The binder covered a mostly helical face of its target, a BON domain-containing protein from Chitinophagaceae. There, a helix with exposed hydrophobic side chains ran into an arginine-bearing loop whose backbone was open to hydrogen bonding.

Target: MAKLDEKDAARLRAHEDQKIEQEINRKLSAVMAWDTSDIQITIHDGTVLLEGTVADTKAAEQTVLVVFTVRGVRKIENKIRIRRERMASTVSRSDSDFTSMSDEDQEKDKDE

Starting minibinder, 88 residues: SIYEIAHKIIDLIEKLSPNKAFEALERFLEEVKEEDDEDEEVIRYLSSLIKKKLGDKIAAYAGIYYLYQKNHEKLLEKFYDIVEEYAS

The two are predicted to dock like this:
């Protein structure tokens, strides 16, 4: 009846990641100077992936700094995009759109 | 470790006024310039942060993040010592 120390360590890391995520979300929702509402955060073992869009490069840089100030953040992978040009693509995209996901022609995925 | 030093500096800066945080960054730049083997890229970047007069404590946090990303542990230790004086 051996207890796995690795299982307990994984639970502690997941708990710490959850606390880091909560604090990142708290700090981003307190930002008033730029729009952070389209930022998605994924974290694993202190590495934070930032995705989504902001209005300009300054907002992206400052979002990274806000995230960095959270204790436990060891590395940040910044994949934030600038929204202005995305808006033009979004207009085109929206008519071809997701509803085609109903194309779950996932038969293609099952293809074969 | 480098991330411990960076976050200790962040914690101290959170307790300082914005003016004191900016003064600590200015003093840090002056001390970096006095070293004979000083890193010119670091001096240029820190000088640009100071000239922009970024509001609140943003310049100090940007300086810490820059040094952290560049793995400049000795420079972060120097900045910690300076900020600790301002926080005491």
């Amino acid at each position: 009846m051996a207890k796995l120390d690795e299982k307990d360590a994984a639970r502690l890391r997941a708990h710490e990641d959850q606390k880091i995520e909560q604090e990142i979300n708290r700090k981003l929702s307190a930002v008033m100077a730029w729009d952070t509402s389209d930022i998605q955060i994924t974290i694993h073992d202190g590495t934070v992936l930032l995705e989504g869009t902001v209005a300009d490069t300054k907002a992206a840089e400052q979002t990274v700094l806000v995230v960095f100030t959270v204790r436990g953040v060891r590395k940040i992978e910044n994949k934030i995009r600038i929204r202005r040009e995305r808006m033009a693509s979004t207009v085109s995209r929206s008519d071809s759109d997701f509803t085609s996901m109903s194309d779950e022609d996932q038969e293609k995925d099952k293809d074969e | 470790s480098i991330y411990e030093i960076a976050h200790k500096i962040i914690d101290l800066i959170e307790k300082l006024s914005p003016n004191k945080a900016f003064e600590a960054l200015e003093r840090f730049l002056e001390e970096v310039k006095e070293e004979d083997d000083e890193d010119e890229e670091v001096i240029r970047y820190l000088s640009s942060l100071i000239k922009k007069k970024l509001g609140d404590k943003i310049a100090a946090y940007a300086g810490i993040y820059y040094l952290y990303q560049k793995n400049h542990e000795k420079l972060l230790e120097k900045f910690y010592d300076i900020v600790e004086e301002y926080a005491s």

The binder's fourth helix laid Y61, A62, I64, Y65 and Y68 across the patch around target L65, F68 and T69. From its first helix, I10 joined that patch, Y3 and H7 met the loop, and D11 and E14 formed salt bridges with target R71 and K27, respectively. All structures and binding changes here were computed, not measured.

## Mutant 1: positions 62 and 68

The mutant with A to F at position 62 and Y to M at position 68 was predicted to engage the target far less strongly than the starting design, which remained the incumbent. Binder A62 had rested on target L65, while binder Y68 had contacted target F68 and R74. No reliable pose emerged. Crowding at 62 and losing the ring at 68 were both plausible causes, but could not be separated.

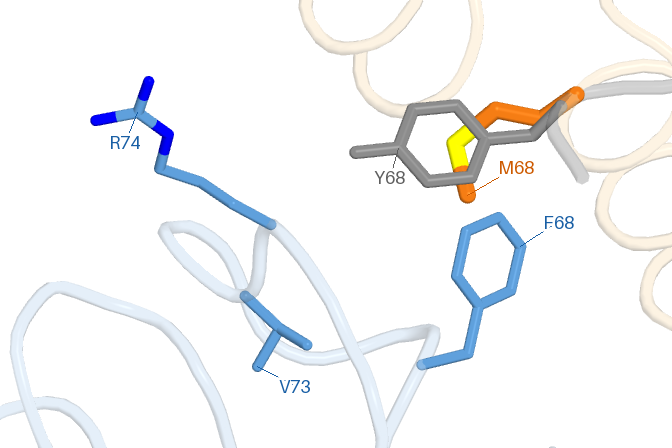
Y to M at position 68, with the old side chain gray, the new one orange, and target F68, V73 and R74 blue. Each close-up shows one of several predicted models, with close polar atoms joined by dashes; the discussion ignores those that don't recur across predictions.

## Mutant 2: position 7

Once H to Y at position 7 was introduced, the modelled binder became neither tighter nor weaker. Histidine had touched target T69 and R71 and hydrogen-bonded to the V73 backbone. Tyrosine kept those contacts and also bonded to the backbone of target F68 and V70. The extra bonds brought no evident benefit, and histidine stayed.

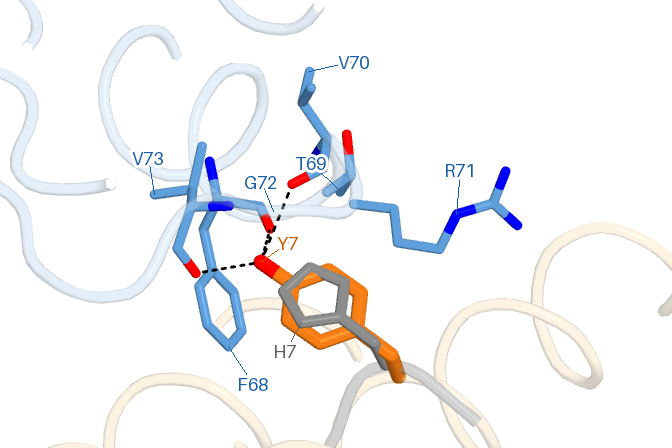
H to Y at position 7, beside target F68 through V73.

## Mutant 3: position 11

Predicted binding with D to E at position 11 improved, making this the incumbent. Both acids formed a salt bridge with target R71, but the pose shifted. Glutamate's extra methylene may have let the binder settle more comfortably while keeping the charges paired.

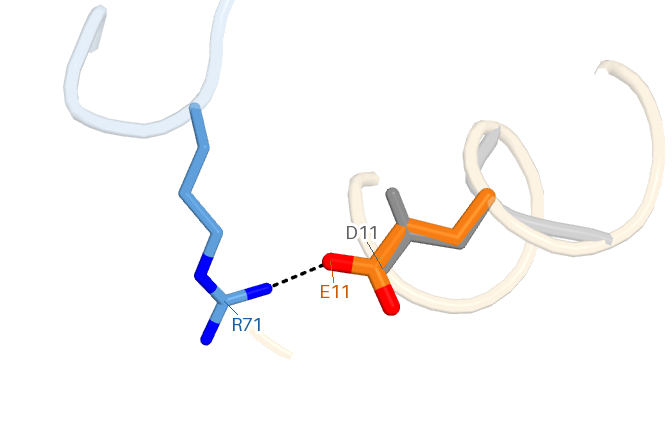
D to E at position 11 near target R71, with the old binder laid onto the new pose.

## Mutant 4: position 28

With F to L at position 28, the modelled binder engaged the target less strongly than the incumbent did, and the edit was dropped. Neither residue, on the binder's second helix, had a consistent target contact, and binder K52 even gained a salt bridge with target E61. The contacts did not explain the loss; perhaps phenylalanine supported the binder's own fold.

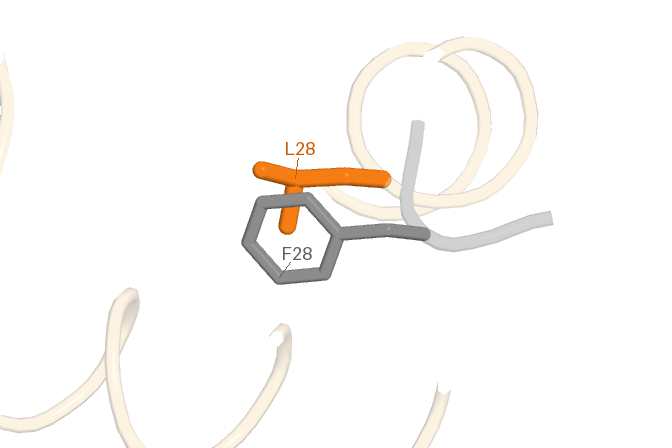
F to L at position 28, with no target residue close enough to draw.

## Mutant 5: position 4

Introducing E to W at position 4 left predicted affinity about the same, so the incumbent stood. On the first helix, binder E4 had paired with target R71, whereas tryptophan found no lasting partner. That salt bridge seemed dispensable, possibly because binder E11 already engaged the same arginine.

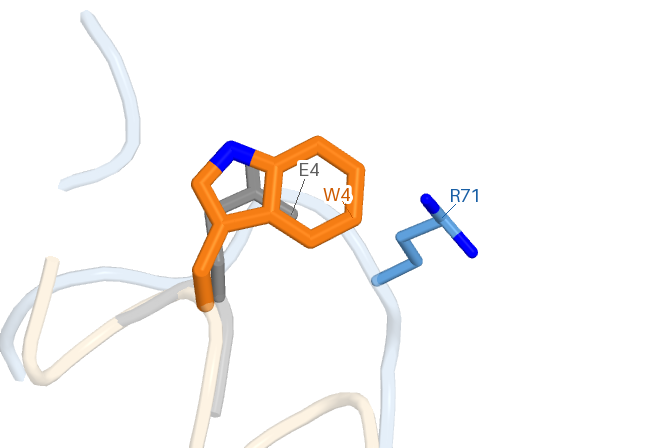
E to W at position 4, with target R71.

## Mutant 6: position 7

Computed binding with H to R at position 7 improved, and the edit was carried forward. Histidine's hydrogen bond to the target V73 backbone gave way to bonds from arginine to the backbone of target T69 and V70. Arginine also lay against target R71 despite their like charges, and binder E14 lost its salt bridge with target K27. A long donor reaching the loop's carbonyls may have outweighed those costs.

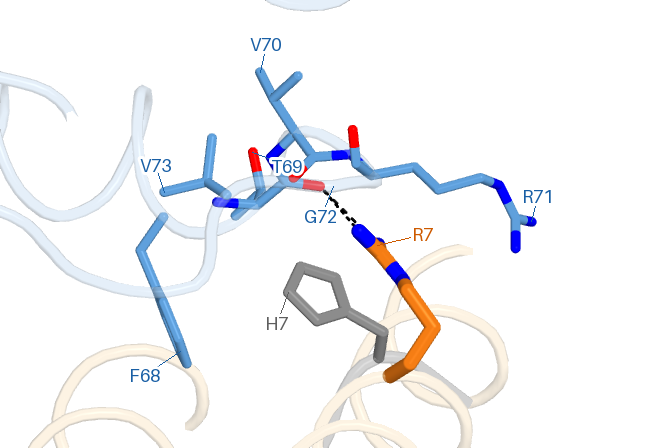
H to R at position 7, beside target F68 through V73.

## Mutant 7: position 68

The mutant carrying Y to L at position 68 was expected to bind far less strongly than the incumbent and was discarded. Tyrosine had packed against target F68 and R74 and hydrogen-bonded to the R74 backbone. With leucine, the binder could not be placed with confidence. As with methionine in mutant 1, both ring and hydroxyl were gone, suggesting that hydrophobicity alone was insufficient here.

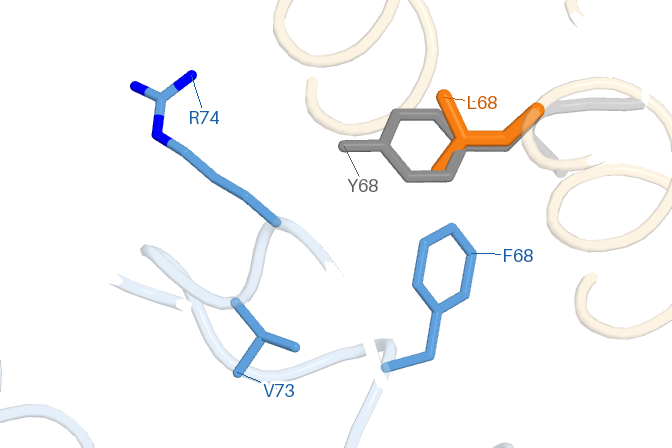
Y to L at position 68, laid onto the earlier pose beside target F68, V73 and R74.

## Mutant 8: position 3

Once Y to R at position 3 went in, the binder became far weaker in the prediction, so tyrosine stayed. Its ring had rested on target G72 and R74, with a hydrogen bond to the G72 backbone. Arginine instead put positive charge beside target R74. Binder Y68 also lost its hold on R74, and binder Y65 left target I76, although binder E14 regained target K27. Losing the ring and adding repulsion probably unsettled this whole edge.

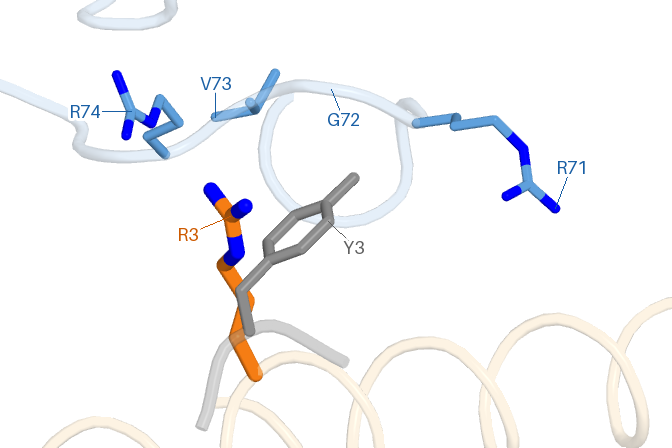
Y to R at position 3, beside target R71 through R74.

## Mutant 9: position 62

Predicted binding with A to N at position 62 worsened sharply, and alanine was retained. Both residues sat against target L65, so the contacts alone gave no explanation. A likely reason was that a larger, polar amide fitted poorly against leucine, which could not replace its hydrogen bonds to water.

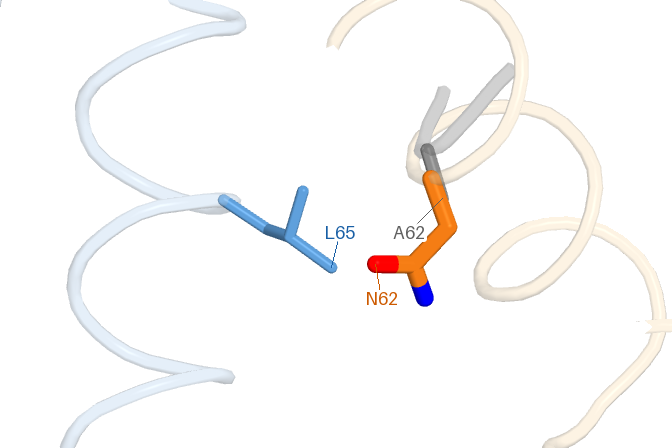
A to N at position 62, with target L65.

## Mutant 10: position 3

With Y to I at position 3, the modelled binder engaged the target far less strongly than the incumbent did and was set aside. Isoleucine touched target F68 and R74 but lost tyrosine's packing and hydrogen bond at G72. Binder Y68 stopped packing against target R74, while binder R7 gained backbone bonds to target F68 and V73 and escaped the charge of R71. Together with mutant 8, this suggested that tyrosine's shape and hydroxyl mattered, beyond simply avoiding repulsion.

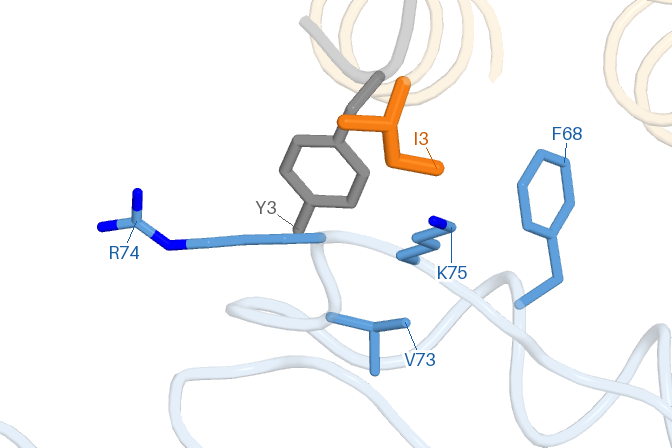
Y to I at position 3 near target F68, V73, R74 and K75, with the old binder laid onto the new pose.

## Mutant 11: position 64

After I to V at position 64, the binder was predicted to be neither tighter nor weaker, and isoleucine stayed. Both branched side chains reached target F68, so the extra carbon apparently contributed little.

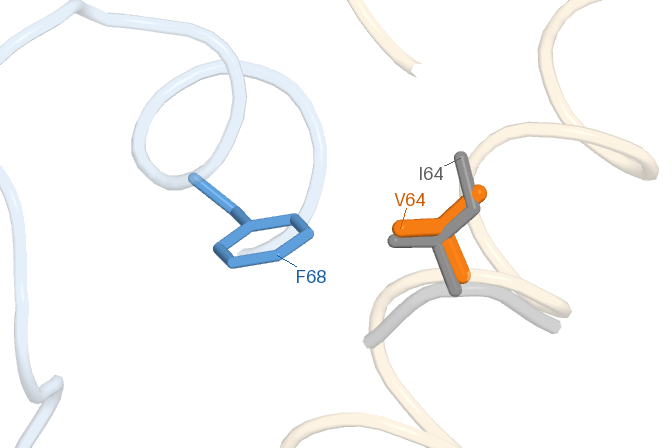
I to V at position 64, with target F68.

## Mutant 12: positions 7 and 62

Computed binding with R to L at position 7 and A to V at position 62 worsened greatly, and neither edit was kept. There was no trustworthy pose to inspect. Leucine's side chain could not reproduce arginine's bonds to target T69 and V70, and valine may have crowded target L65. Either or both could have been responsible.

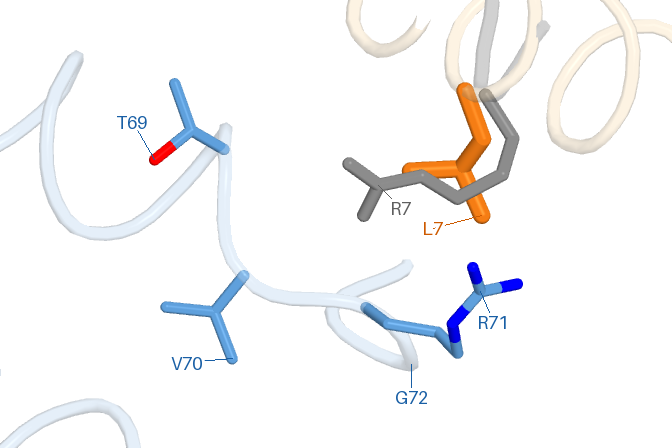
R to L at position 7, laid onto the earlier pose beside target T69 through G72.

## Mutant 13: position 61

The mutant with Y to A at position 61 was predicted to hold the target far less strongly than the incumbent, which stayed. Tyrosine had leaned on target T69, whereas alanine only grazed target L65 and F68. Removing the ring probably left the central patch underpacked.

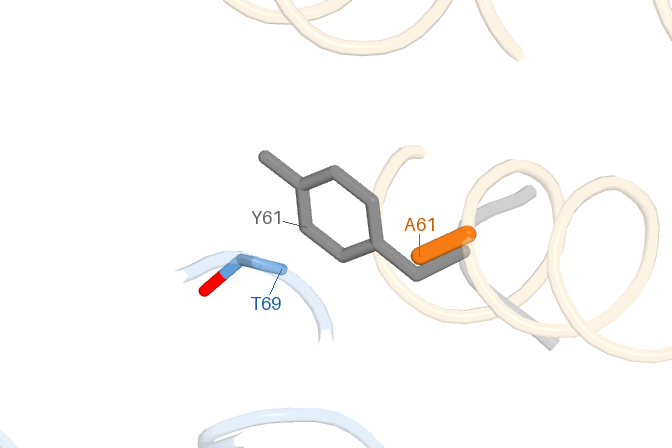
Y to A at position 61, with target T69.

## Mutant 14: position 7

Once R to Y at position 7 was introduced, the modelled binder was about as tight as before, and arginine remained. Tyrosine kept the packing against target R71 and removed the like-charge pairing, but lost the backbone bonds to target T69 and V70. The pose shifted, and binder E14 recovered its salt bridge with target K27, so gains and losses may have cancelled. Tyrosine had also matched histidine before position 11 changed, hinting that its value depended on context.

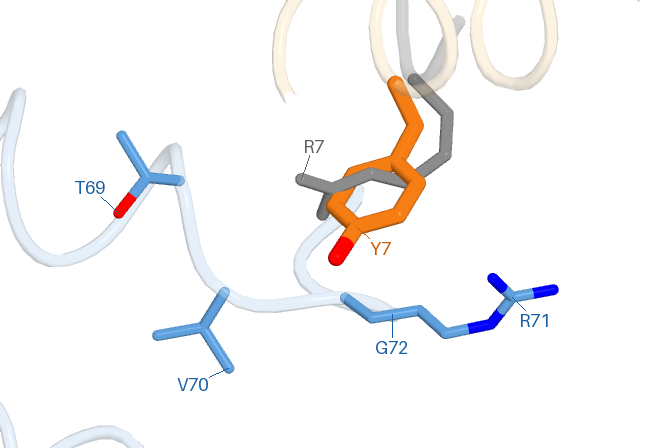
R to Y at position 7, beside target T69 through G72.

## Mutant 15: positions 14 and 62

Predicted binding with E to L at position 14 and A to V at position 62 fell steeply, leaving the incumbent in place. Binder E14 had only brushed target K27, and binder A62 had sat on target L65. The mutant gave no dependable pose. Valine was shared with mutant 12, making bulk at 62 the natural suspect, though it was never tested alone.

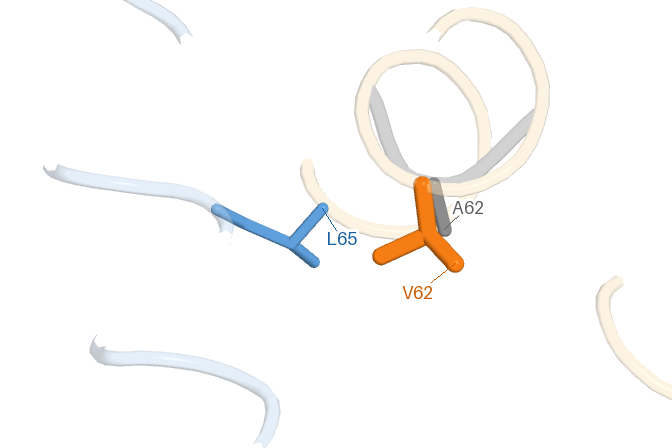
A to V at position 62, laid onto the earlier pose beside target L65.

## Mutant 16: positions 33 and 58

The mutant with K to E at position 33 and I to F at position 58 was predicted to engage the target more strongly than the incumbent did, and both edits were kept. Position 33, on the binder's second helix, had no consistent target contact either way. On the fourth helix, I58 had touched target Q62, while phenylalanine spread across target W34, Q62, L65 and V66. Binder E14 and K52 gained salt bridges with target K27 and E61, respectively, and binder K53 gained a backbone hydrogen bond with target K58. The ring plausibly filled a largely hydrophobic patch, but neither edit was isolated.

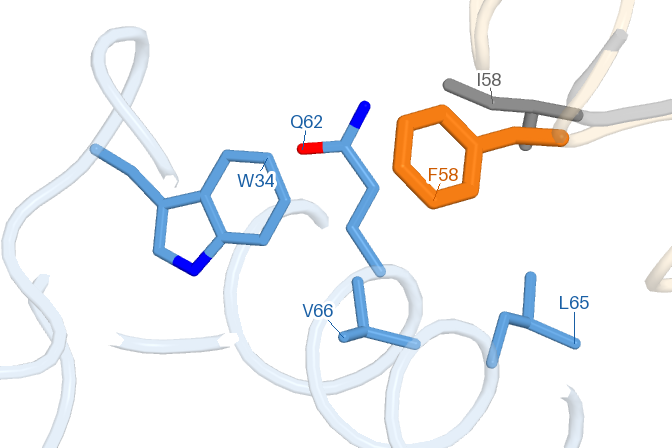
I to F at position 58, with target W34, Q62, L65 and V66.

## The final design

Mutant 16 was the best overall, with far better predicted binding than the start. It carried H to R at position 7, D to E at position 11, K to E at position 33 and I to F at position 58.

Final sequence: SIYEIARKIIELIEKLSPNKAFEALERFLEEVEEEDDEDEEVIRYLSSLIKKKLGDKFAAYAGIYYLYQKNHEKLLEKFYDIVEEYAS

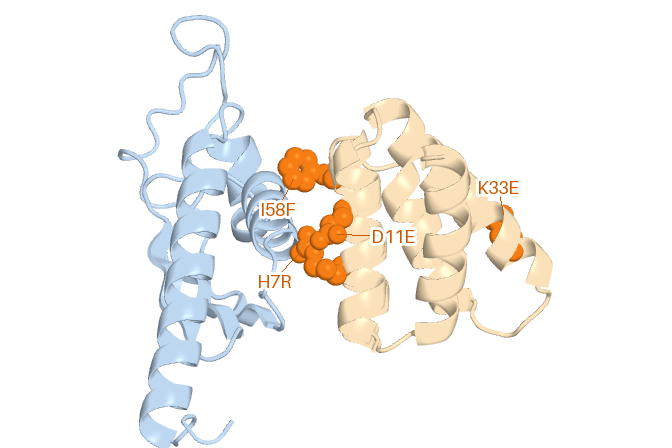
The final complex, with the target pale blue, the binder pale orange, and side chains that differ from the start as orange spheres.

The predictions favored tyrosines at binder positions 3 and 68, combining packing on target R74 with hydrogen bonds to the loop backbone. Against the target helix, they favored a large ring at 61 beside a small alanine at 62, and accepted isoleucine or valine at 64. Phenylalanine at 58 looked useful, though it was only tested with E33. Binder I10 and Y65 also packed on this helix but were never varied.

Near target R71, the predictions preferred glutamate to aspartate at binder position 11, and arginine at 7, with tyrosine comparable. They argued against replacing the tyrosines at 3, 61 or 68 with nonaromatic residues, adding bulk or polarity at 62, putting positive charge beside target R74, or trimming binder F28 just because it lay outside the interface.